# Tuning a minibinder against an HPt domain

The binder covered a mostly helical surface of its target, an HPt domain-containing protein from a hydrothermal vent metagenome. That surface ran from a patch rich in methionine and leucine, across a polar strip of serines and asparagine, to a stretch of alanine and leucine, with charged residues around the edges.

Target sequence: MPESNAIDSNTIASLKEIMGDAFSMLINTFTDDTGKLIHSLTELQQQNDLDVFTRNAHSIKSSSANVGALQLSAIAAVLEARGKNGDISNTSALIEKLSTEFSHACDELNALN

Starting binder, 68 residues: MSEKKIKKIVKFLFDNYKLYLKNGFSKDDSKDILPDVLKMYLIILGEYSEELVDEIFNKLLEKIKENE

Predicted starting complex, target first:
Amino acid sequence: MPESNAIDSNTIASLKEIMGDAFSMLINTFTDDTGKLIHSLTELQQQNDLDVFTRNAHSIKSSSANVGALQLSAIAAVLEARGKNGDISNTSALIEKLSTEFSHACDELNALN
Amino acid sequence: MSEKKIKKIVKFLFDNYKLYLKNGFSKDDSKDILPDVLKMYLIILGEYSEELVDEIFNKLLEKIKENE
Repeated sequence: MPESNAIDSNTIASLKEIMGDAFSMLINTFTDDTGKLIHSLTELQQQNDLDVFTRNAHSIKSSSANVGALQLSAIAAVLEARGKNGDISNTSALIEKLSTEFSHACDELNALN
Repeated sequence: MSEKKIKKIVKFLFDNYKLYLKNGFSKDDSKDILPDVLKMYLIILGEYSEELVDEIFNKLLEKIKENE
């Protein structure tokens, strides 16, 4: 069975305390917006759109860290670095890993919501 | 926003800073992430202002310096 530590539980506990009734909005915003950014990466890679690929990877990095999804954030950081270095042609496996980790993070966030 | 709530947010951001470092993020990446995180929280809470962001981030930077 996979390890179930996609989300830092202390981060979520603190977010619930700070956000109160707005906690569900925060989680839904993450799920919706980050999911769209991740799904954009395959097309951006195929188009070799370095600028938008890099900006979207950066946004995924920040939003993932925001909810304590630090493994997801770390994969996004690698993708951001690839975009900054001008070489995104060999990122398909990383994008697939990012998508898988995003699914694990969302499952854990829904269980904690 | 109350001073009590500001202190909670500063502590939370500082805890996140330490968590990012523990998980292999550089100081530069960690400091790059935290303003984005703060802005998102304040917007969702309906409390966003540039003055409040500056106040909270300055307190965070002081706390980071105290622990270096």

Nothing was measured in a lab: every structure and every outcome was a computational prediction. Each round was built on the running best and compared with it. Mutations always refer to the binder, and target residues are identified as such.

## Round 1: I43T

The computed result for I43T was essentially unaltered binding. Neither isoleucine nor threonine at this helix 2 position made a lasting contact with the target, which probably explained the indifference. The starting design remained the running best.

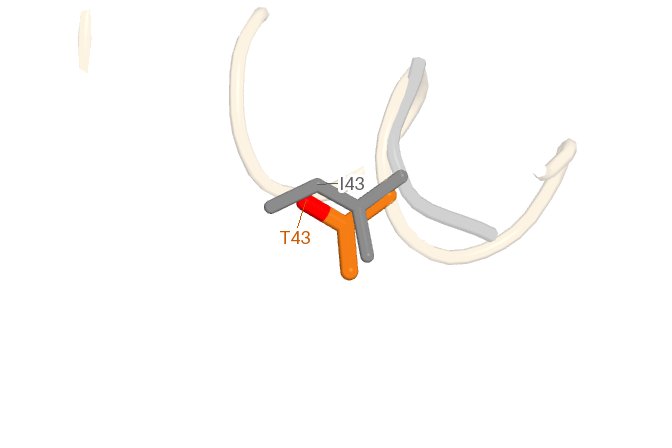
Close-up of I43T, with the old side chain gray and the new one orange; target residues, blue when shown, are too distant to appear. Throughout, dashed lines are the polar contacts of just the one model drawn; the text goes by what most predictions agree on, which may be fewer bonds.

## Round 2: K8E+F12L+M40K+L45F

With K8E+F12L+M40K+L45F applied, binding was expected to persist about unchanged. In helix 1, E8 gave up the salt bridge to target E17, and L12 kept only target I18 from the phenylalanine's broad footprint. In helix 2, K40 gained a hydrogen bond to target S63 and F45 reached target I18 as well as M19, while hydrogen bonds to target S62 and the N66 backbone disappeared. Gains may have offset losses. The set was not kept.

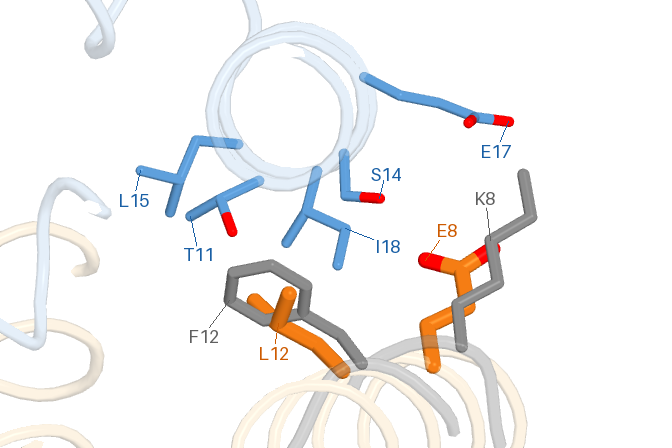
F12L and K8E beside target T11, S14, L15, E17 and I18.

## Round 3: D29K+V37P+Y41L+L45V

The modeled complex suggested that D29K+V37P+Y41L+L45V loosened binding, and the set was dropped. K29 lost the salt bridge to target K61. L41 still met target M19 and L26, but lacked the hydroxyl needed to hydrogen-bond with target N66. P37 and V45 kept their partners, although proline can strain a helix. Any of these helix 2 changes could have contributed.

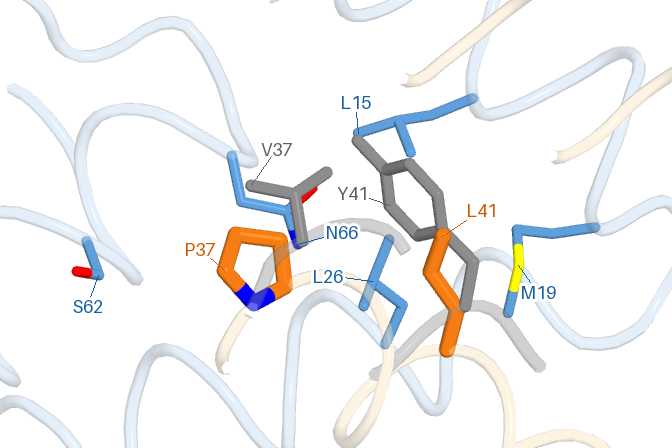
Y41L and V37P with target L15, M19, L26, S62 and N66.

## Round 4: K8F

For K8F, computed binding stayed about level. The salt bridge to target E17 gave way to a ring lying against target E17 and I18. Either the charge pair was worth little, as exposed ones often are, or the new packing compensated. K8 stayed.

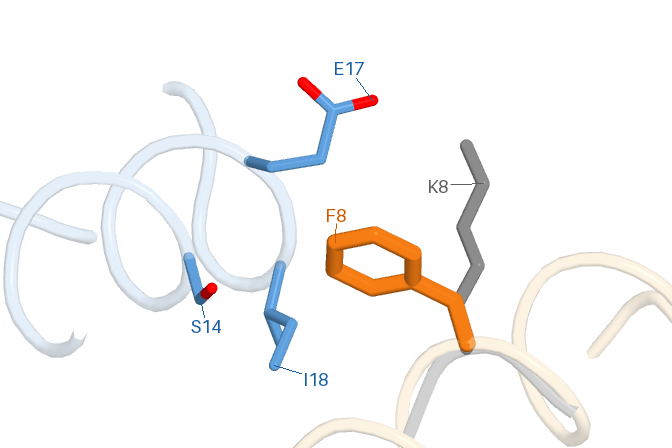
K8F next to target S14, E17 and I18.

## Round 5: K8L+D32S+M40L+Y41K

With K8L+D32S+M40L+Y41K, binding was expected to weaken. L8 and S32 lost salt bridges to target E17 and K61 respectively, while L40 only grazed the target. K41 hydrogen-bonded to target N66 but set a charge against nonpolar target L15 and M19, a plausible cost that this round could not isolate. None was retained.

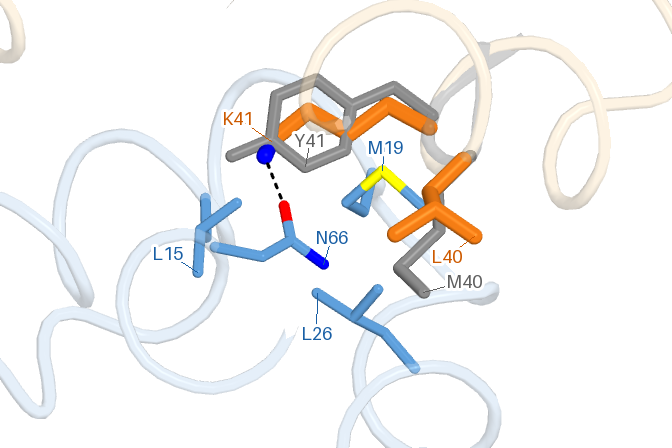
Y41K and M40L near target L15, M19, L26 and N66.

## Round 6: I44F

The model suggested that I44F tightened binding. Isoleucine in helix 2 had rested against target M19, M25 and L26; phenylalanine kept these and extended to target T29. The larger ring probably covered the hydrophobic patch more fully, outweighing the loss of the D29 salt bridge to target K61 and the I33 contact with target A65. This became the running best.

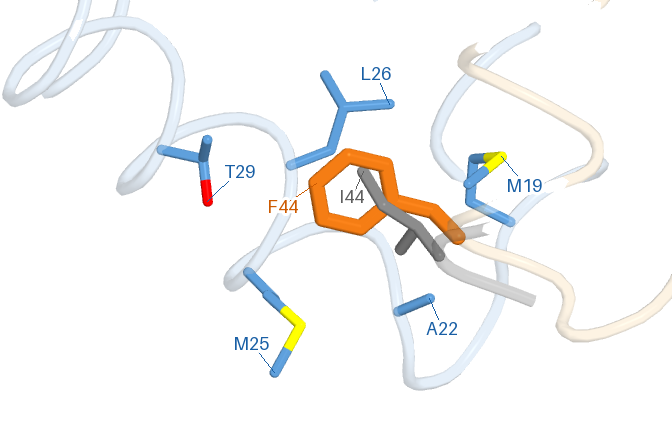
I44F against target M19, A22, M25, L26 and T29.

## Round 7: Y41K

Y41K alone gave weaker computed binding and was rejected. Lysine still touched target L15 and M19 and hydrogen-bonded to target N66, but lost target L26 and the bond to the N66 backbone. New contacts from binder N16 and M40 did not make up the difference. Partly burying a charge among hydrophobic side chains was a likely penalty.

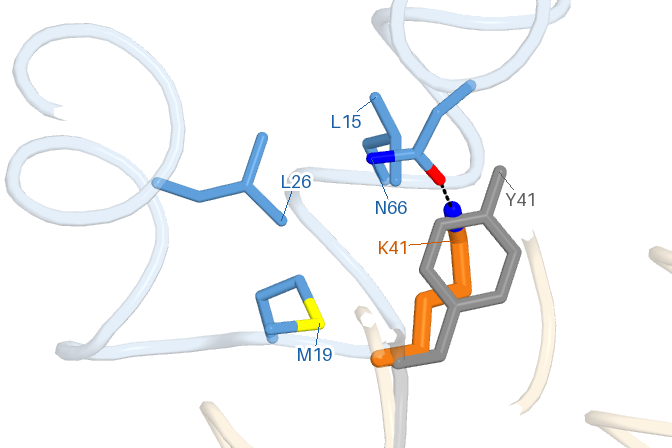
Y41K among target L15, M19, L26 and N66.

## Round 8: F12Y

After F12Y, binding was expected to hold roughly steady. Tyrosine gained a hydrogen bond to target E17 but left target T11 and L15. Elsewhere, Y41 lost its bond to the target N66 backbone and F44 lost target M19. The trade appeared even, and F12 stayed.

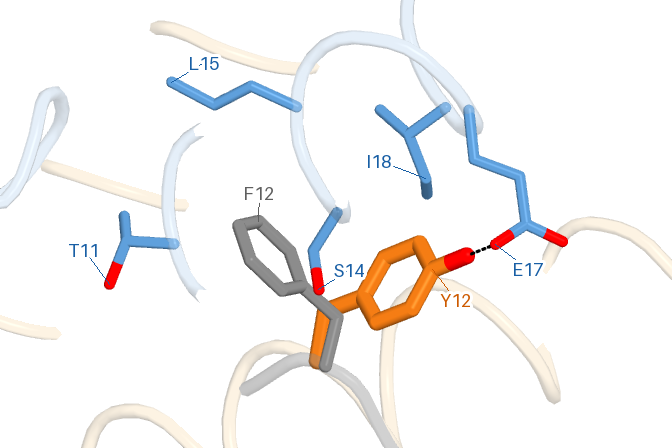
F12Y with target T11, S14, L15, E17 and I18.

## Round 9: I9V+F12I+F44G+L45A

Modeling indicated that I9V+F12I+F44G+L45A loosened binding, so the running best stood. Every side chain shrank. V9 lost a faint contact with target I18, I12 no longer reached target T11 or L15, and G44 and A45 only skimmed the area around target M19. Lost hydrophobic coverage was the likely cause, perhaps compounded by glycine's poor fit in a helix.

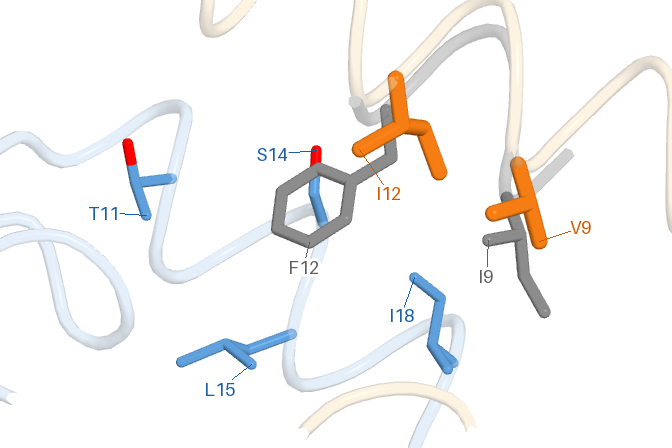
F12I and I9V beside target T11, S14, L15 and I18.

## Round 10: I9V+Y20F+N23K+L45I

The prediction for I9V+Y20F+N23K+L45I was far weaker binding, and the set was discarded. Beforehand, Y20 had lain against target A65 and L70, N23 against target L70, and I9 and L45 near target I18. The mutant could not be placed reliably on the target, so no new contacts were available to explain the drop.

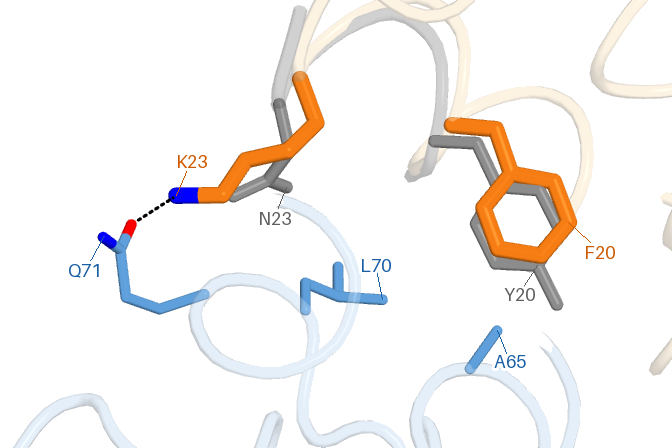
Y20F and N23K with target A65, L70 and Q71.

## Round 11: L19M+F25Y

With L19M+F25Y, binding was expected to weaken. Binder M19 kept leucine's contacts with target D8 and L70. In the loop, Y25 exchanged packing against target S73 and A74 for a hydrogen bond to S73, while D32 and I33 lost hold of target K61. The new bond apparently did not repay these losses, and the pair was dropped.

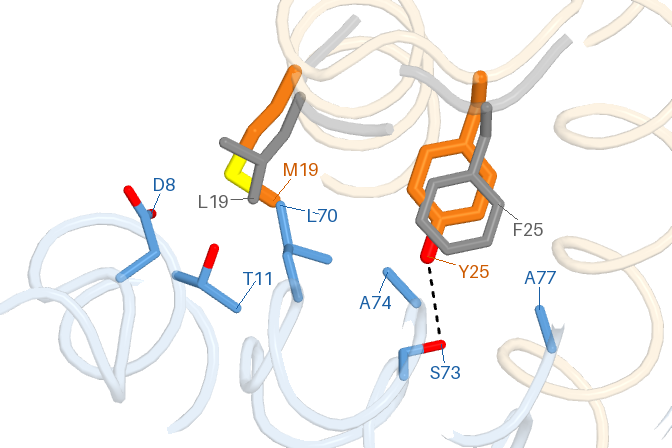
F25Y and L19M near target D8, T11, L70, S73, A74 and A77.

## Round 12: I9R+Y20I+D36N+Y41F

The model suggested that I9R+Y20I+D36N+Y41F greatly loosened binding. The mutations put a charge near target I18, removed the ring beside target A65 and L70, neutralized the partner of target H58 and S62, and deleted the hydroxyl bonded to the target N66 backbone. No dependable arrangement of the complex emerged, leaving the cause unresolved. Nothing carried forward.

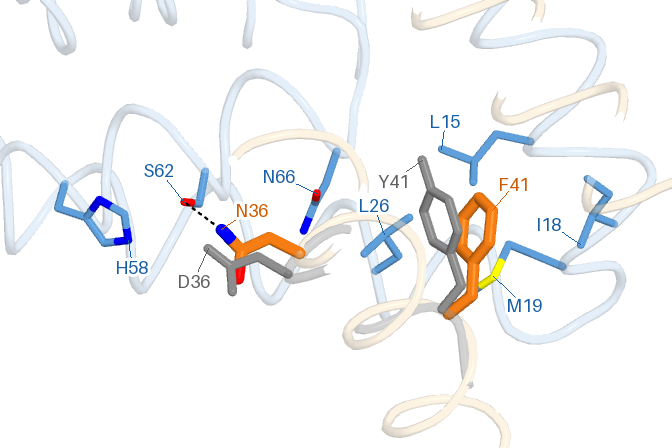
Y41F and D36N with target L15, I18, M19, L26, H58, S62 and N66.

## Round 13: N16S+L19Q+F44N+N58D

Computed binding for N16S+L19Q+F44N+N58D was weaker, and the set was rejected. Q19 added a hydrogen bond to target T11, but N44 lost target M25 and T29, and links to target K61 and H58 broke elsewhere. Neither S16 nor D58, in helix 3, engaged the target. A small polar residue on the hydrophobic patch was a reasonable suspect.

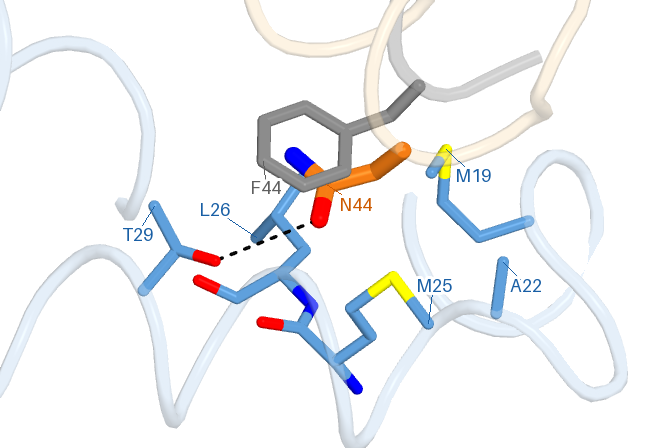
F44N against target M19, A22, M25, L26 and T29.

## Round 14: K8V+F44Y

With K8V+F44Y, binding was expected to weaken. V8 lost the salt bridge to target E17, and Y44 kept target M19, M25 and L26 but not T29. Because losing that bridge had been tolerated earlier, the added hydroxyl seemed the likelier problem, though it was not tested alone. Neither mutation was kept.

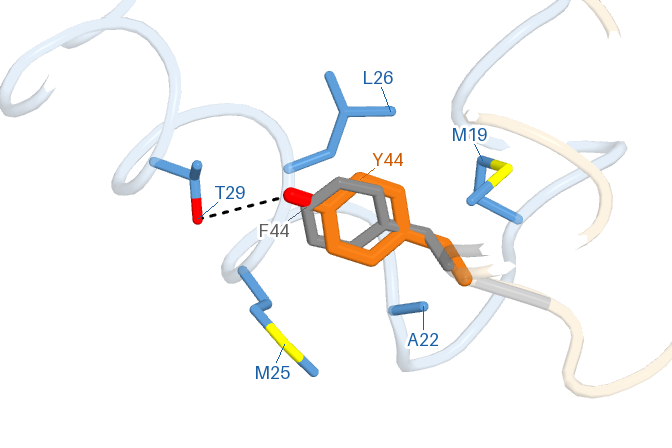
F44Y beside target M19, A22, M25, L26 and T29.

## Round 15: K5M+Y41N

The modeled complex suggested that K5M+Y41N greatly tightened binding, making it the running best. Position 5 only brushed target I18 before and after. N41 gave up target L15 and L26, kept M19, and hydrogen-bonded to the target N66 side chain instead of its backbone. F44 lost target M19, but helix 1 gained contacts: I9 settled against target I18, N16 bonded to target T11, and Y20 bonded to the target A65 backbone.

A short, neutral amide may have let the binder seat better while still satisfying target N66. A contribution from K5M could not be excluded.

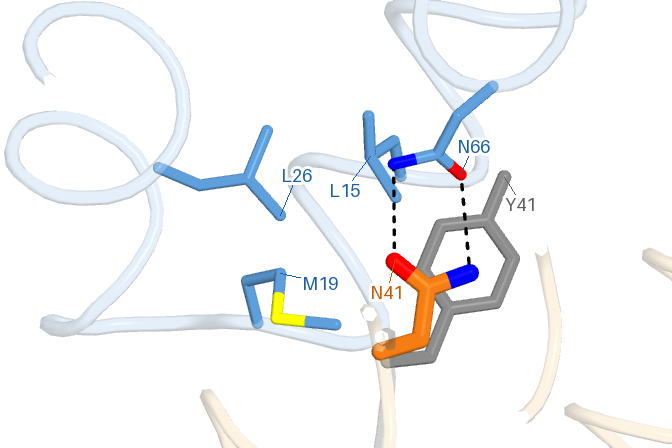
Y41N among target L15, M19, L26 and N66.

## Round 16: V37H

V37H gave far weaker computed binding and was discarded. Valine had rested on target N66; histidine added contact with target A65 and a hydrogen bond to the target S62 backbone. However, N16 lost its bond to target T11, and F25 shifted from target L70 and A74 toward K61. Extra bulk in the middle of the interface probably pushed the binder out of position.

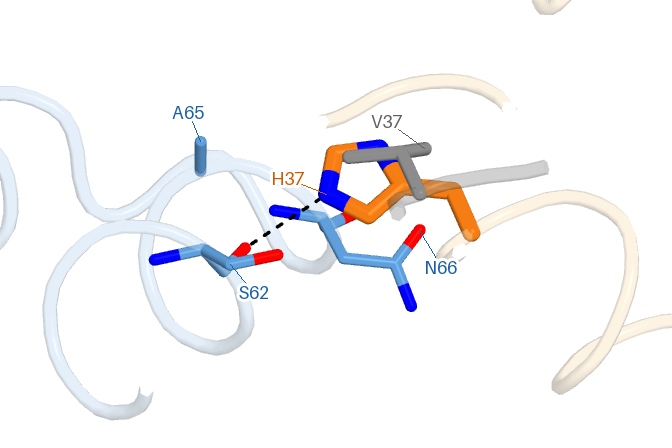
V37H next to target S62, A65 and N66.

## Round 17: K63M

After K63M, binding was expected to remain much the same. This helix 3 position had no persistent target contact with either side chain, so its charge probably mattered little. The mutation was not kept.

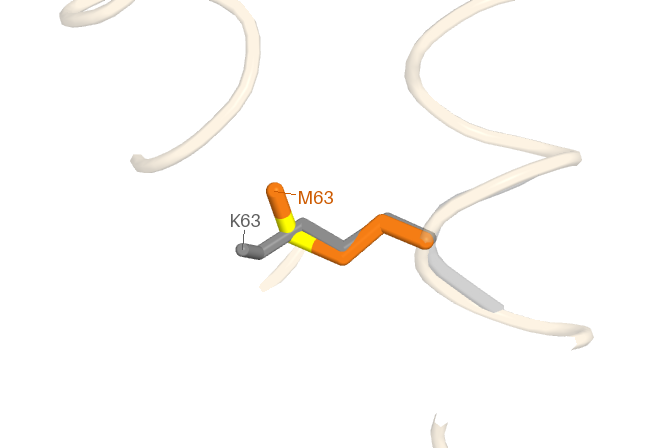
K63M, with no target residue near enough to be drawn.

## Round 18: D29E+P35K+M40I+F57Y

Modeling indicated that D29E+P35K+M40I+F57Y tightened binding, and all four joined the running best. The longer E29 formed a salt bridge to target K61 that D29 no longer made, although it also approached the like-charged target E80. I40 touched target S62, S63 and N66 more lightly than methionine had, F44 regained target M19, and F25 lost target L70.

K35 and Y57 made no lasting target contact, but replacing proline may have steadied helix 2. The gain could not be assigned to any one mutation.

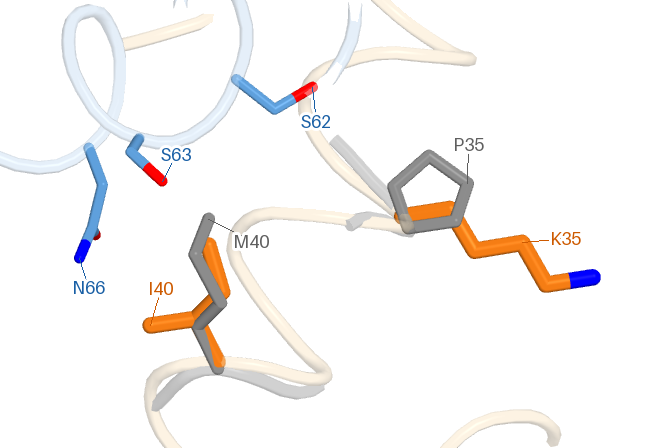
M40I and P35K with target S62, S63 and N66.

## Round 19: L19H+D36Y

The computed result for L19H+D36Y was weaker binding, and the pair was dropped. H19 kept the contacts with target D8 and L70. Y36 lay across target H58, S59 and S62 and bonded to S59, but forfeited aspartate's hydrogen bonds to target H58 and S62. The compact carboxylate probably suited this polar site better, though H19 may also have cost something.

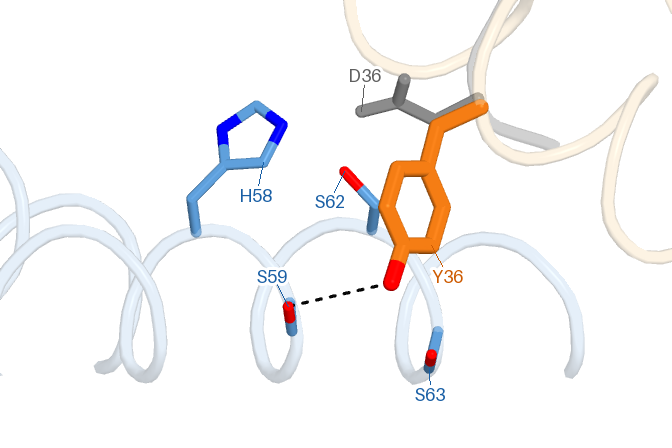
D36Y beside target H58, S59, S62 and S63.

## The final design

The best design came from round 18 and carried K5M+D29E+P35K+M40I+Y41N+I44F+F57Y. It was predicted to bind far better than the start, with a confidently modeled interface.

Final sequence: MSEKMIKKIVKFLFDNYKLYLKNGFSKDESKDILKDVLKINLIFLGEYSEELVDEIYNKLLEKIKENE

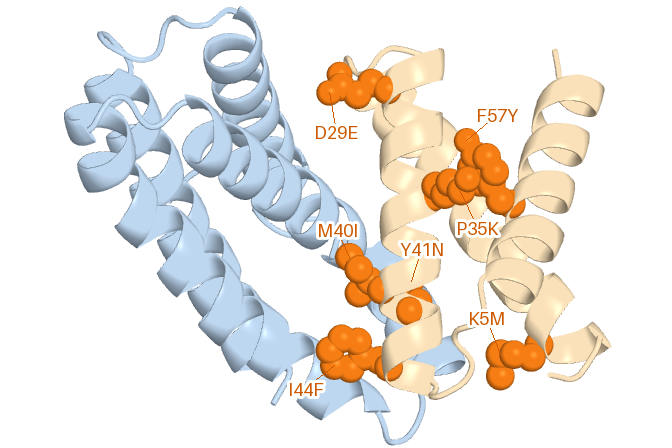
The whole final complex, with the target pale blue, the binder pale orange and side chains that differ from the start as orange spheres.

## What this target wants from a binder

The predictions favored phenylalanine at binder position 44, covering target M19, M25, L26 and T29; this was the only gain traced to a single mutation. Beside target N66, they favored compact, uncharged residues: valine at 37 and asparagine at 41, the latter tested only alongside K5M. The favored design also had aspartate at 36 for target H58 and S62, and glutamate at 29 for target K61.

Helix 1 and the following loop supplied most of the rest. I9 and F12 covered target I18, N16 bonded to target T11, L19, Y20 and N23 gathered around target L70, and F25 lay on target S73 and A74. Both sets that replaced Y20 fared very poorly, which made keeping it prudent without proving it essential. Positions 8, 12, 43 and 63 tolerated some substitutions.

The predictions argued against lysine at 41 and histidine at 37 and, less directly, against small or polar side chains at 44. An added hydrogen bond was no guarantee of better predicted binding, particularly when contacts were lost elsewhere.